# Side-chain choices in a minibinder for an NlpC/P60 protein

The target, an NlpC/P60 domain-containing protein from Actinomycetes: MDFGHSGEASRVAARAPVSSAPVSGRAKVAVETALAQVGDAYIYGAEGPDSFDCSGLTSYAWSAAGVSLPRSSGDQAGVGTPVSASQLQPGDLVFYYDPISHVGMYIGNGQIVDAANPSAGVRATSLYSMPYSGAVRVG

The starting binder, 69 residues long: MSRRERELARKDRRFAEIERKLERLHRRLRREGREEEFVREGMKIILEEAEDPHEREEAMFMMYAMAAQ

This is the structural model for those sequences.
């Protein structure tokens, strides 16, 4: 049976608030992919599937959603559309320090997922645990 | 161990050498009461040792995290 209006949209709407509808299906895939990596090791140069550096994690997660990102965090800051902190949505890339030296993925509720360093690995942490520099929306 | 795994391990070992240099610098400057010089002196190490912009960014992040401790 066809759900008439959009079978996928009907089921998704039953699970997600209508007011958060701007979060794309691609962004949902990226967030779910990044969250699945929490606890994985940080290794410089790694882009998955088992270990990551900061921009390797964001690239891996968005690649699962069909979006290619540049390799470095500085280059990732130049793609997509700039987003203010008040407009952040899950999936947005968040950048830190000046010059930019770190990137994470916003996951809602004031939190990000990032591949931080060898001792922390891939973790969830507060959006403002590090000096915020900006954000972009890529999907 | 695959070629890809060996290459990643080699990159990680080289990056760990930068980390150790920054850690030694940080400990020395703290001991000497010169901790405010750490980011400046650490940047010199990073600019000399990092092979590309991506490694520079990752090393800079590591240095900033050390400075915040």
């Amino acid at each position: 049976m066809d759900f008439g209006h959009s079978g996928e949209a009907s089921r998704v709407a039953a699970r997600a608030p209508v007011s958060s509808a701007p979060v794309s299906g691609r962004a949902k895939v990226a967030v779910e992919t990044a969250l699945a990596q929490v606890g994985d090791a940080y290794i410089y140069g790694a882009e998955g599937p088992d270990s990551f550096d900061c921009s390797g994690l964001t690239s891996y997660a968005w690649s699962a959603a069909g979006v290619s990102l540049p390799r470095s965090s500085g280059d990732q800051a130049g793609v997509g559309t700039p987003v203010s902190a008040s407009q952040l949505q899950p999936g947005d890339l968040v950048f830190y320090y000046d010059p930019i030296s770190h990137v994470g993925m916003y996951i809602g509720n004031g939190q990000i997922v990032d591949a931080a360093n060898p001792s922390a690995g891939v973790r969830a942490t507060s959006l403002y645990s590090m000096p915020y520099s900006g954000a972009v929306r890529v999907g | 161990m695959s070629r890809r795994e060996r290459e990643l391990a080699r990159k990680d070992r080289r990056f760990a050498e930068i980390e150790r240099k920054l850690e030694r610098l940080h400990r020395r400057l703290r001991r000497e009461g010169r901790e405010e010089e750490f980011v400046r002196e650490g940047m010199k190490i990073i600019l000399e040792e990092a092979e590309d912009p991506h490694e520079r960014e990752e090393a800079m992040f590591m240095m900033y995290a050390m400075a915040a401790q």

The site consists largely of target loops, including Y42 to A46, D53, R71, S72, Y97, P99, A116 and N117. Helical residues such as C54, S73 and G74 and the strand residues S101 and H102 also contribute. The binder faces this surface with helices 1 and 3.

All structures and outcomes here are computed rather than measured, with effects on binding inferred from models of the complex. Each variant is made from and compared with the reference, the best design so far, which at first is the starting binder.

## 1. Position 15

Binder F15, in helix 1, rests against target Y44. What follows from F to A at position 15?

Predicted binding is far weaker, and the replacement is dropped. The binder cannot be placed with confidence, which suggests that a methyl group is too small to stand in for the ring against the target tyrosine.

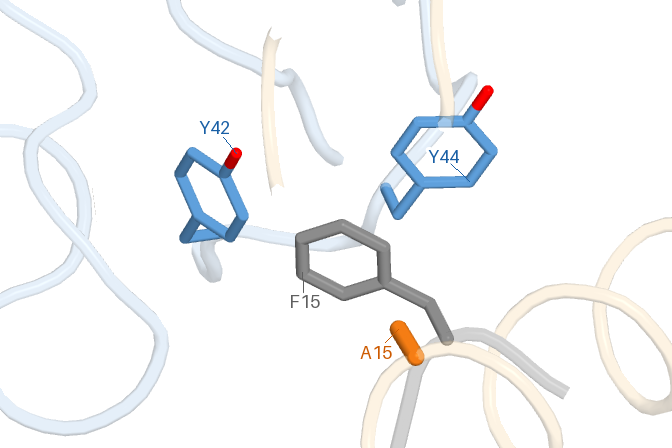
F to A at position 15, with the old side chain gray, the new one orange, and target Y42 and Y44 blue. Each close-up shows one of several predicted models, with close polar atoms joined by dashes; some don't hold up in repeat predictions, and the text doesn't count them.

## 2. Position 61

Binder F61, in helix 3, sits among target Y97, S101, H102, A116 and M130. How does F to L at position 61 fare?

It comes out behind in the prediction, so F61 stays. No reliable complex emerges. Leucine is still hydrophobic, but probably lacks the broad, flat face suited to this partly aromatic patch.

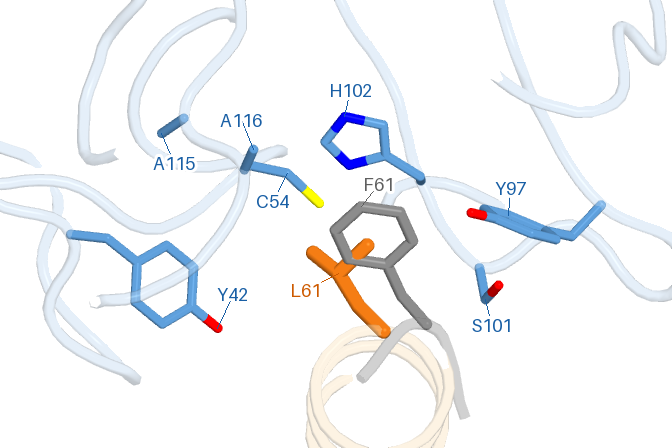
F to L at position 61, with target Y97, S101, H102 and A116.

## 3. Position 54

Binder H54, in helix 3, touches target Y44 and S72 and hydrogen-bonds to target D53 and R71. What does H to L at position 54 do?

The replacement is predicted to be very damaging and is discarded. The binding geometry becomes uncertain. Leucine's particular shape may fit poorly among these polar neighbours.

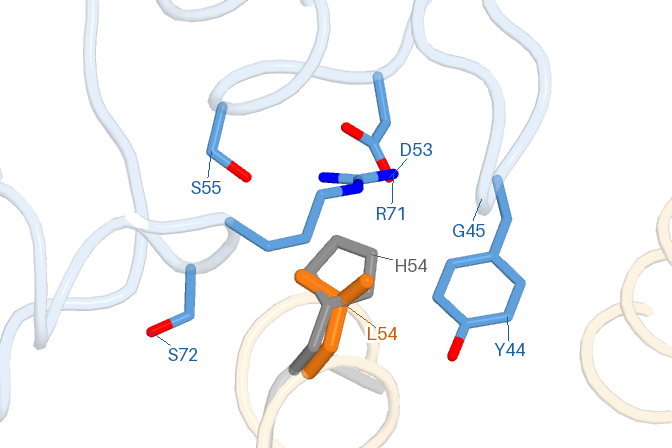
H to L at position 54, with target Y44, D53, R71 and S72.

## 4. Position 12

Binder D12, in helix 1, lies against target I43. What is the effect of D to Y at position 12?

Predicted affinity hardly moves, and the reference stands. The new tyrosine meets target Y44 instead, while binder E57 adds contact with target S73. The exchange appears roughly even.

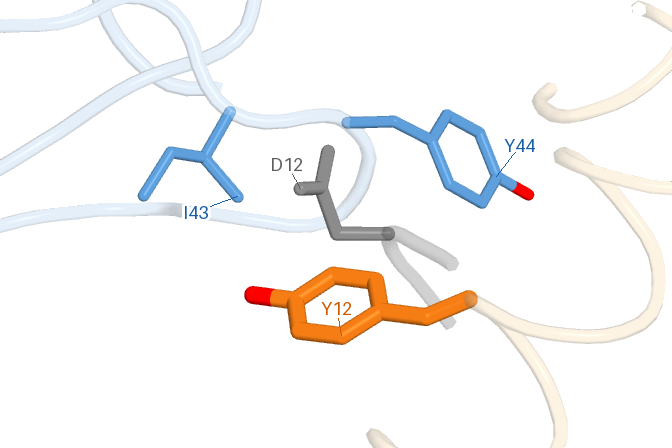
D to Y at position 12, with target I43 and Y44.

## 5. Position 58

Binder E58, in helix 3, hydrogen-bonds to target Y42 and touches target Y44 and D53, the latter also negatively charged. What comes of E to V at position 58?

Predicted affinity falls steeply, so E58 remains. There is no trustworthy pose to inspect. Valine branches close to the backbone, and may crowd the site or unsettle the helix enough to outweigh any relief from repulsion.

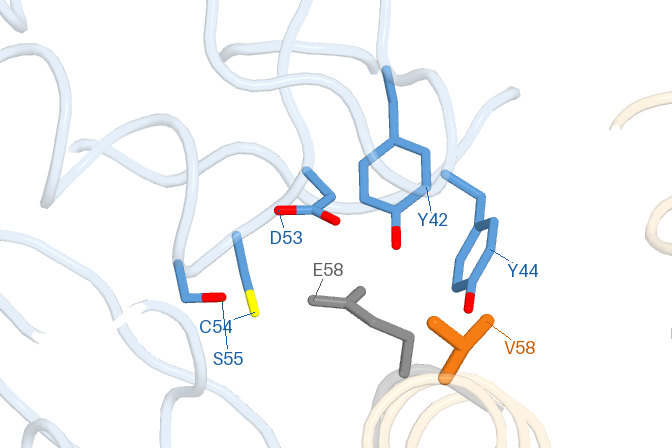
E to V at position 58, with target Y42, Y44 and D53.

## 6. Position 57

Binder E57, in helix 3, touches target S101 and hydrogen-bonds to the target's S73 side chain and S73 and G74 backbone. How does E to D at position 57 compare?

Predicted binding is stronger, and this variant becomes the reference. Aspartate keeps those bonds and adds one to target S72, giving up the S101 contact. The shorter chain probably seats the carboxylate more neatly against these hydroxyl and backbone groups.

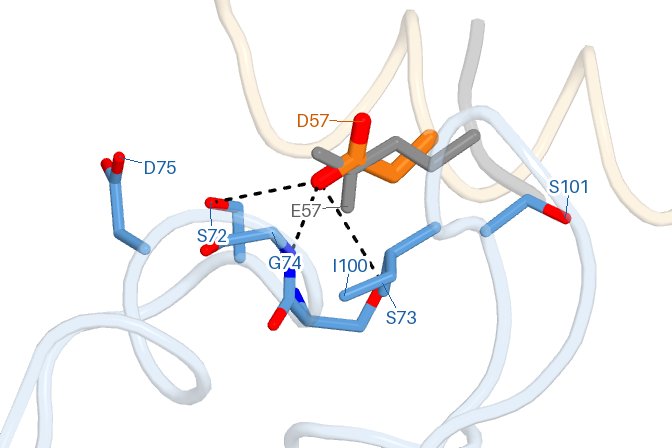
E to D at position 57, with target S72, S73 and G74.

## 7. Position 12

In the current reference, binder D12 makes no consistent contact with the target. What happens with D to R at position 12?

The predicted effect is strongly positive, and R12 is carried forward. It hydrogen-bonds to the backbone of target Y44, although binder D57 loses its bond to target S72. Arginine's length and hydrogen-bond donors likely let it engage a backbone carbonyl that neither aspartate nor tyrosine uses.

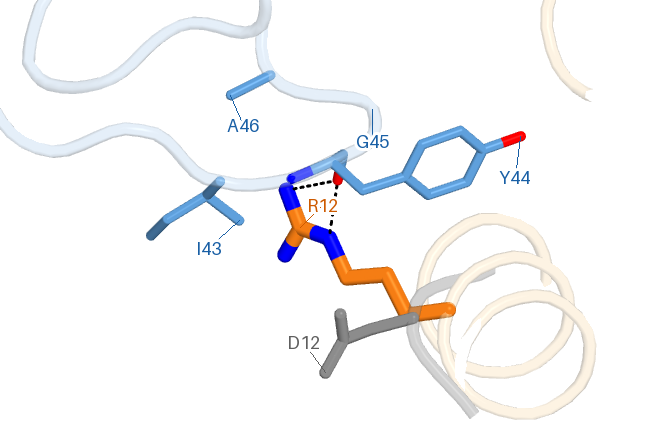
D to R at position 12, with target I43, Y44, G45 and A46.

## 8. Position 58

Binder E58 now hydrogen-bonds to the backbone of target C54, alongside its contacts with target Y42, Y44 and D53. Where does E to Q at position 58 lead?

It is predicted to be tolerated, without displacing the reference. Glutamine retains all but the C54 bond, and binder D57 gains a bond to the backbone of target S73. Removing the charge may offset the lost bond.

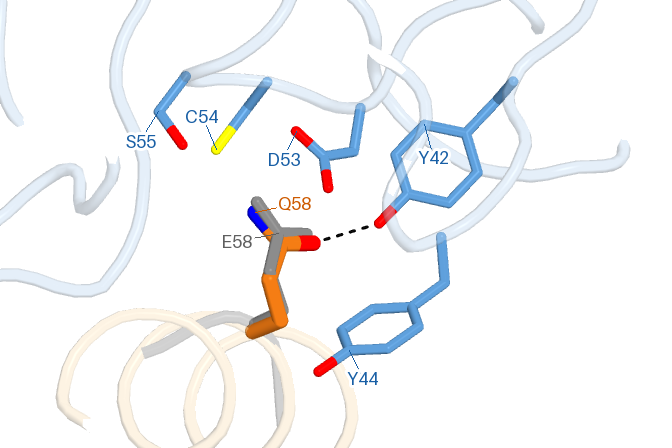
E to Q at position 58, with target Y42, Y44, D53 and C54.

## 9. Positions 15 and 54

Binder F15 and H54 both touch target Y44, and H54 also engages target D53, R71 and S72. What results from F to K at position 15 together with H to Q at position 54?

The pair comes out far behind in the prediction and is dropped. No dependable arrangement is found. Loss of the phenyl ring is a plausible cause, given variant 1, but the replacements' effects cannot be separated.

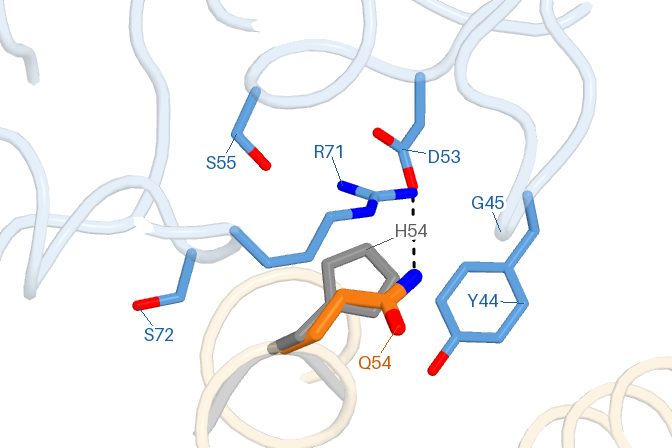
H to Q at position 54, with target Y44, D53, R71 and S72.

## 10. Position 54

Binder H54 bonds to target D53 and R71 and lies against target Y44, R71 and S72. What does H to N at position 54 bring?

Predicted binding is about the same, so H54 stays. Asparagine leaves Y44 but keeps the other partners and adds a bond to target S55. Elsewhere, binder D57 bonds to target S72, and binder Y64 to the backbone of target D98. The compact amide seems an adequate substitute for the ring.

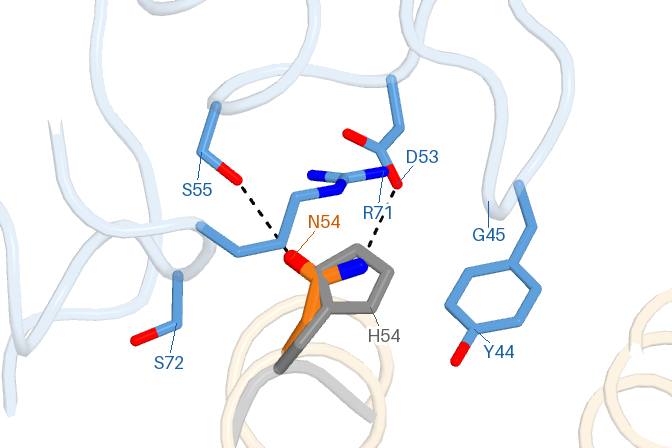
H to N at position 54, with target D53, S55, R71 and S72.

## 11. Position 55

Binder E55, in helix 3, leans on target Y44. How does E to M at position 55 turn out?

Predicted affinity rises, and M55 joins the reference. Methionine touches the same tyrosine, so the contacts alone do not explain the gain. A flexible nonpolar chain may suit the ring better than a carboxylate, which is costly to shield from water.

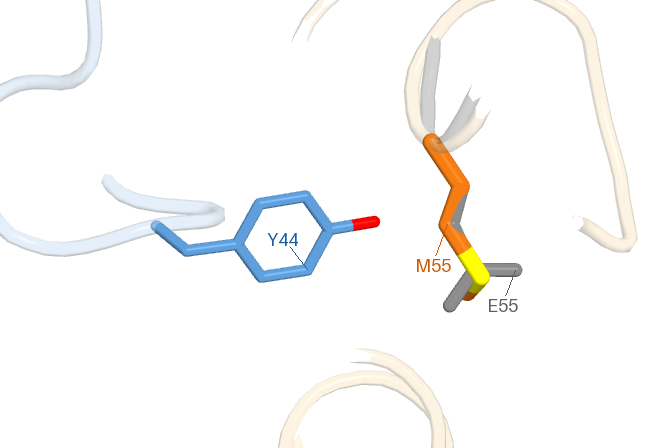
E to M at position 55, with target Y44.

## 12. Positions 64 and 65

Near the end of helix 3, binder Y64 touches target Y97 and S101, while binder A65 has no regular partner. What follows from Y to H at position 64 with A to Q at position 65?

The combination is predicted to be advantageous, and both replacements are kept. Histidine retains only the Y97 contact. Glutamine lies against target N117 and hydrogen-bonds to it and to the backbone of target A116, while binder E58 settles against target C54. The added polar contacts may help, though neither replacement is tested alone.

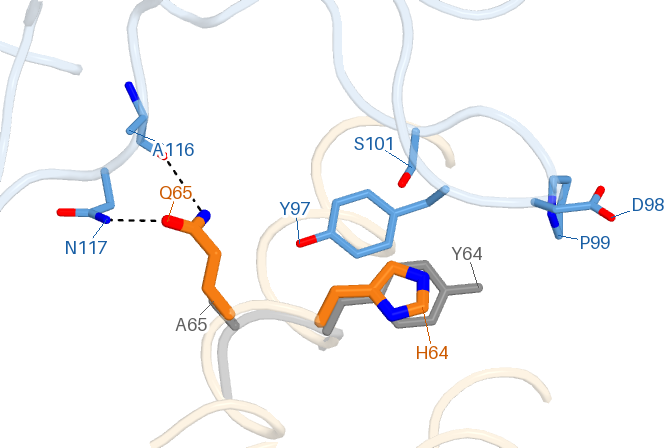
Y to H at position 64 and A to Q at position 65, with target Y97, S101, A116 and N117.

## 13. Position 54

Binder H54 still touches target Y44, R71 and S72, with hydrogen bonds to target D53 and R71. What is the effect of H to V at position 54?

The predicted effect is neutral, and the reference is unchanged. Valine touches R71 and S72 without hydrogen bonding, so those bonds appear dispensable here. Leucine's earlier result may reflect its greater bulk or the different reference it was tried in.

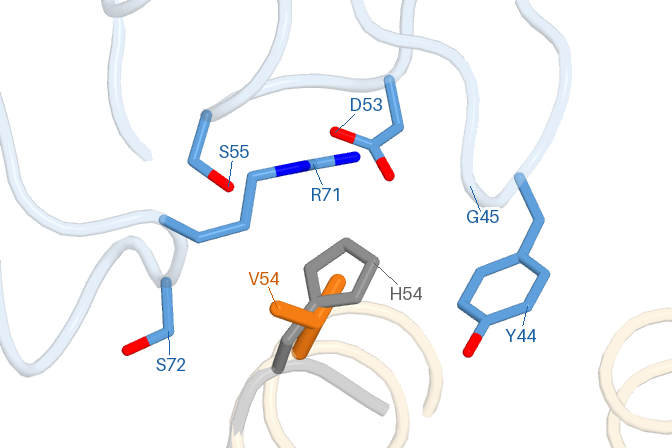
H to V at position 54, with target D53, R71 and S72.

## 14. Position 54

Binder H54 has the same partners as before variant 10, but helix 3 now carries M55, H64 and Q65. How does H to N at position 54 fare in this setting?

It again draws level in the prediction and is not adopted. Asparagine bonds to target D53 and S55 and touches target R71 and S72, apparently trading one workable polar arrangement for another.

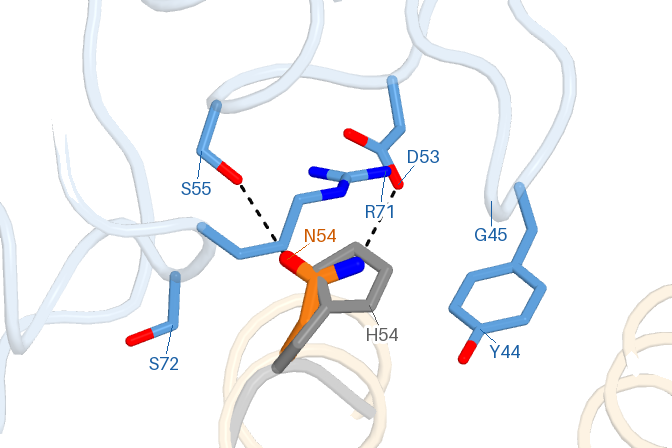
H to N at position 54, with target Y44, D53, S55, R71 and S72.

## 15. Position 60

Binder M60, in helix 3, reaches target P99 and S101. What does V do there, in the replacement M to V at position 60?

Predicted affinity holds steady, and M60 remains. The shorter valine reaches only S101, suggesting that the proline contact contributes little.

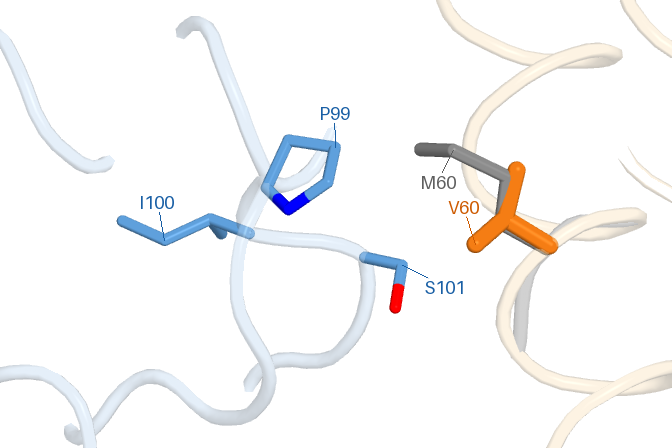
M to V at position 60, with target P99, I100 and S101.

## 16. Positions 55 and 64

Binder M55 rests on target Y44, and binder H64 on target Y97. What comes of M to L at position 55 with H to I at position 64?

The predicted effect is strongly negative, and neither is kept. Both new residues retain their tyrosine partners, while binder E58 loses its close packing with target C54. So small a difference does not explain so large a drop. Branched side chains may fit less well, but either replacement or both could be responsible.

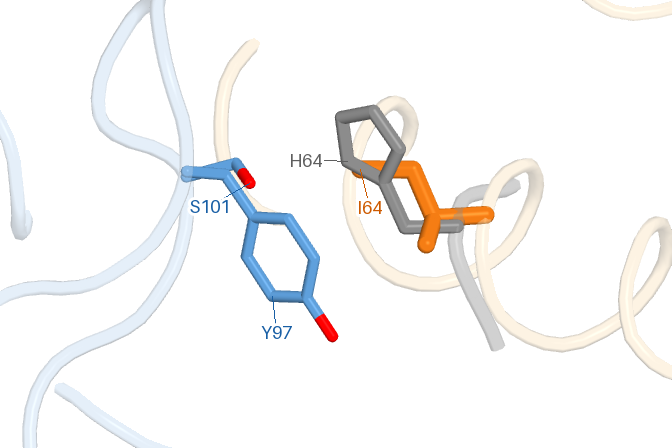
H to I at position 64, with target Y97 and S101.

## 17. Position 58

Binder E58 touches target Y44, D53 and C54, and bonds to target Y42 and the C54 backbone. What happens with E to A at position 58?

The replacement is predicted to be tolerated, and the reference stands. Alanine touches only Y44, and binder Q65 loses its bond to the backbone of target A116. Relief from repulsion by target D53 may balance these losses. Valine's earlier result thus looks more like a problem of shape than of missing bonds, although the reference has changed.

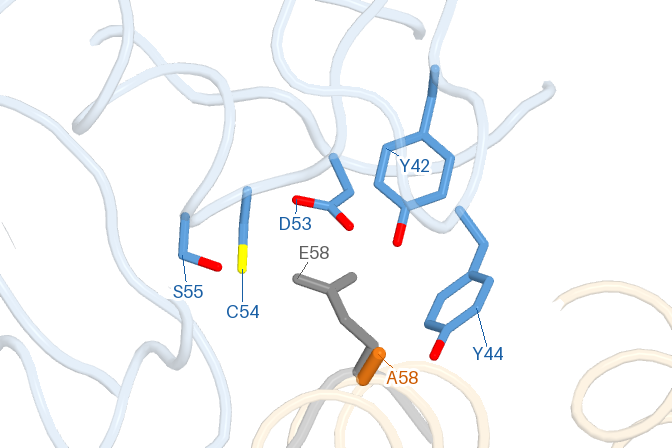
E to A at position 58, with target Y42, Y44, D53 and C54.

## 18. Position 53

Binder P53, in helix 3, only grazes target S72 and D75. How does P to L at position 53 compare?

Predicted binding is essentially unchanged, so proline stays. Leucine makes fuller contact with S72, while binder D57 meets target S101 and loses a bond to target S73. These shifts may cancel.

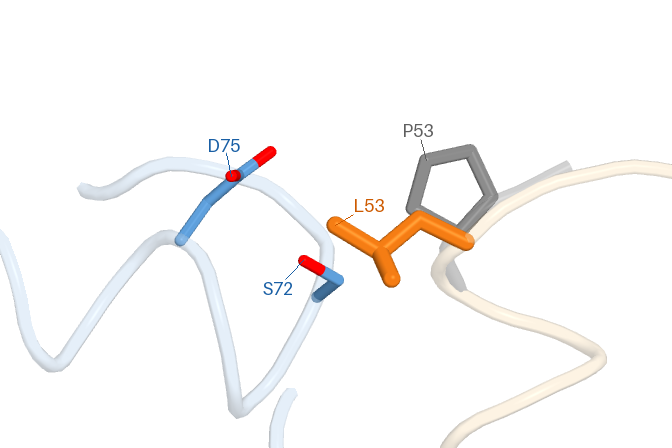
P to L at position 53, with target S72 and D75.

## 19. Position 60

Binder M60 lies across target P99 and S101. Where does M to N at position 60 lead?

The prediction puts it level with the reference, which is retained. Asparagine just brushes S101, binder M43 takes up contact with target P99, and binder D57 loses a bond to target S73. As with valine, little seems to depend on methionine here.

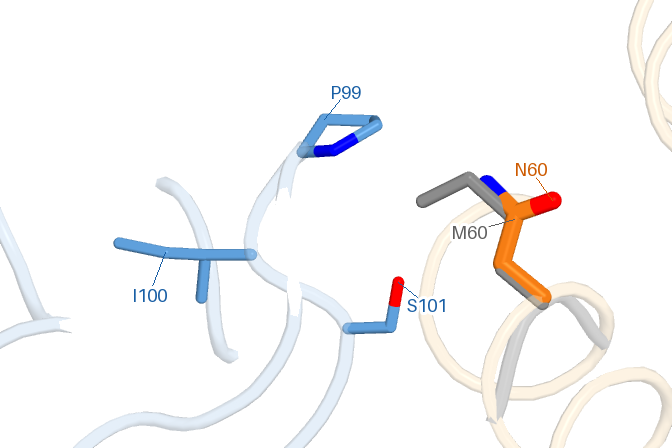
M to N at position 60, with target P99, I100 and S101.

## The best design and what the target favors

Variant 12 is the best overall, with a confidently modelled interface and far stronger predicted binding than the start. It carries D to R at position 12, E to M at position 55, E to D at position 57, Y to H at position 64 and A to Q at position 65.

Its sequence: MSRRERELARKRRRFAEIERKLERLHRRLRREGREEEFVREGMKIILEEAEDPHMRDEAMFMMHQMAAQ

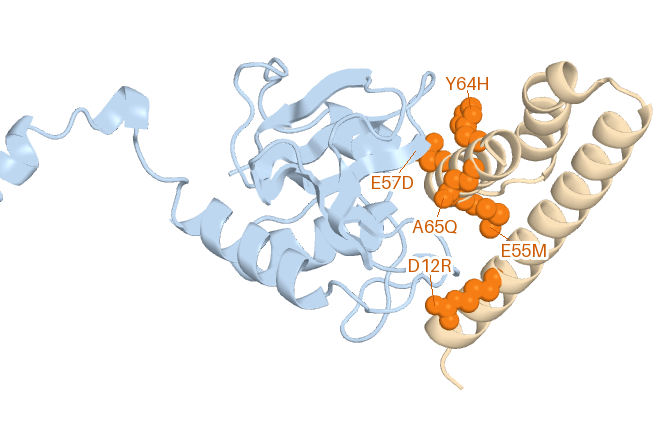
The whole final complex, with the target pale blue, the binder pale orange and the side chains that differ from the start as orange spheres.

The predictions favor a binder that surrounds target Y44, with an aromatic ring at position 15, methionine at 55 and an arginine at 12 that reaches the target backbone. Along binder helix 3, they favor a short carboxylate at 57 for target S73 and G74, and phenylalanine at 61 for the patch around target Y97 and H102. Histidine at 64 and glutamine at 65 are favored as a pair, extending the interface to target N117.

Other binder positions allow more freedom in the models: 54 accepts histidine, asparagine or valine, 58 accepts glutamate, glutamine or alanine, and 53 and 60 tolerate the replacements tried. The predictions disfavor giving up the rings at 15 and 61, placing leucine at 54 or valine at 58, and combining leucine at 55 with isoleucine at 64.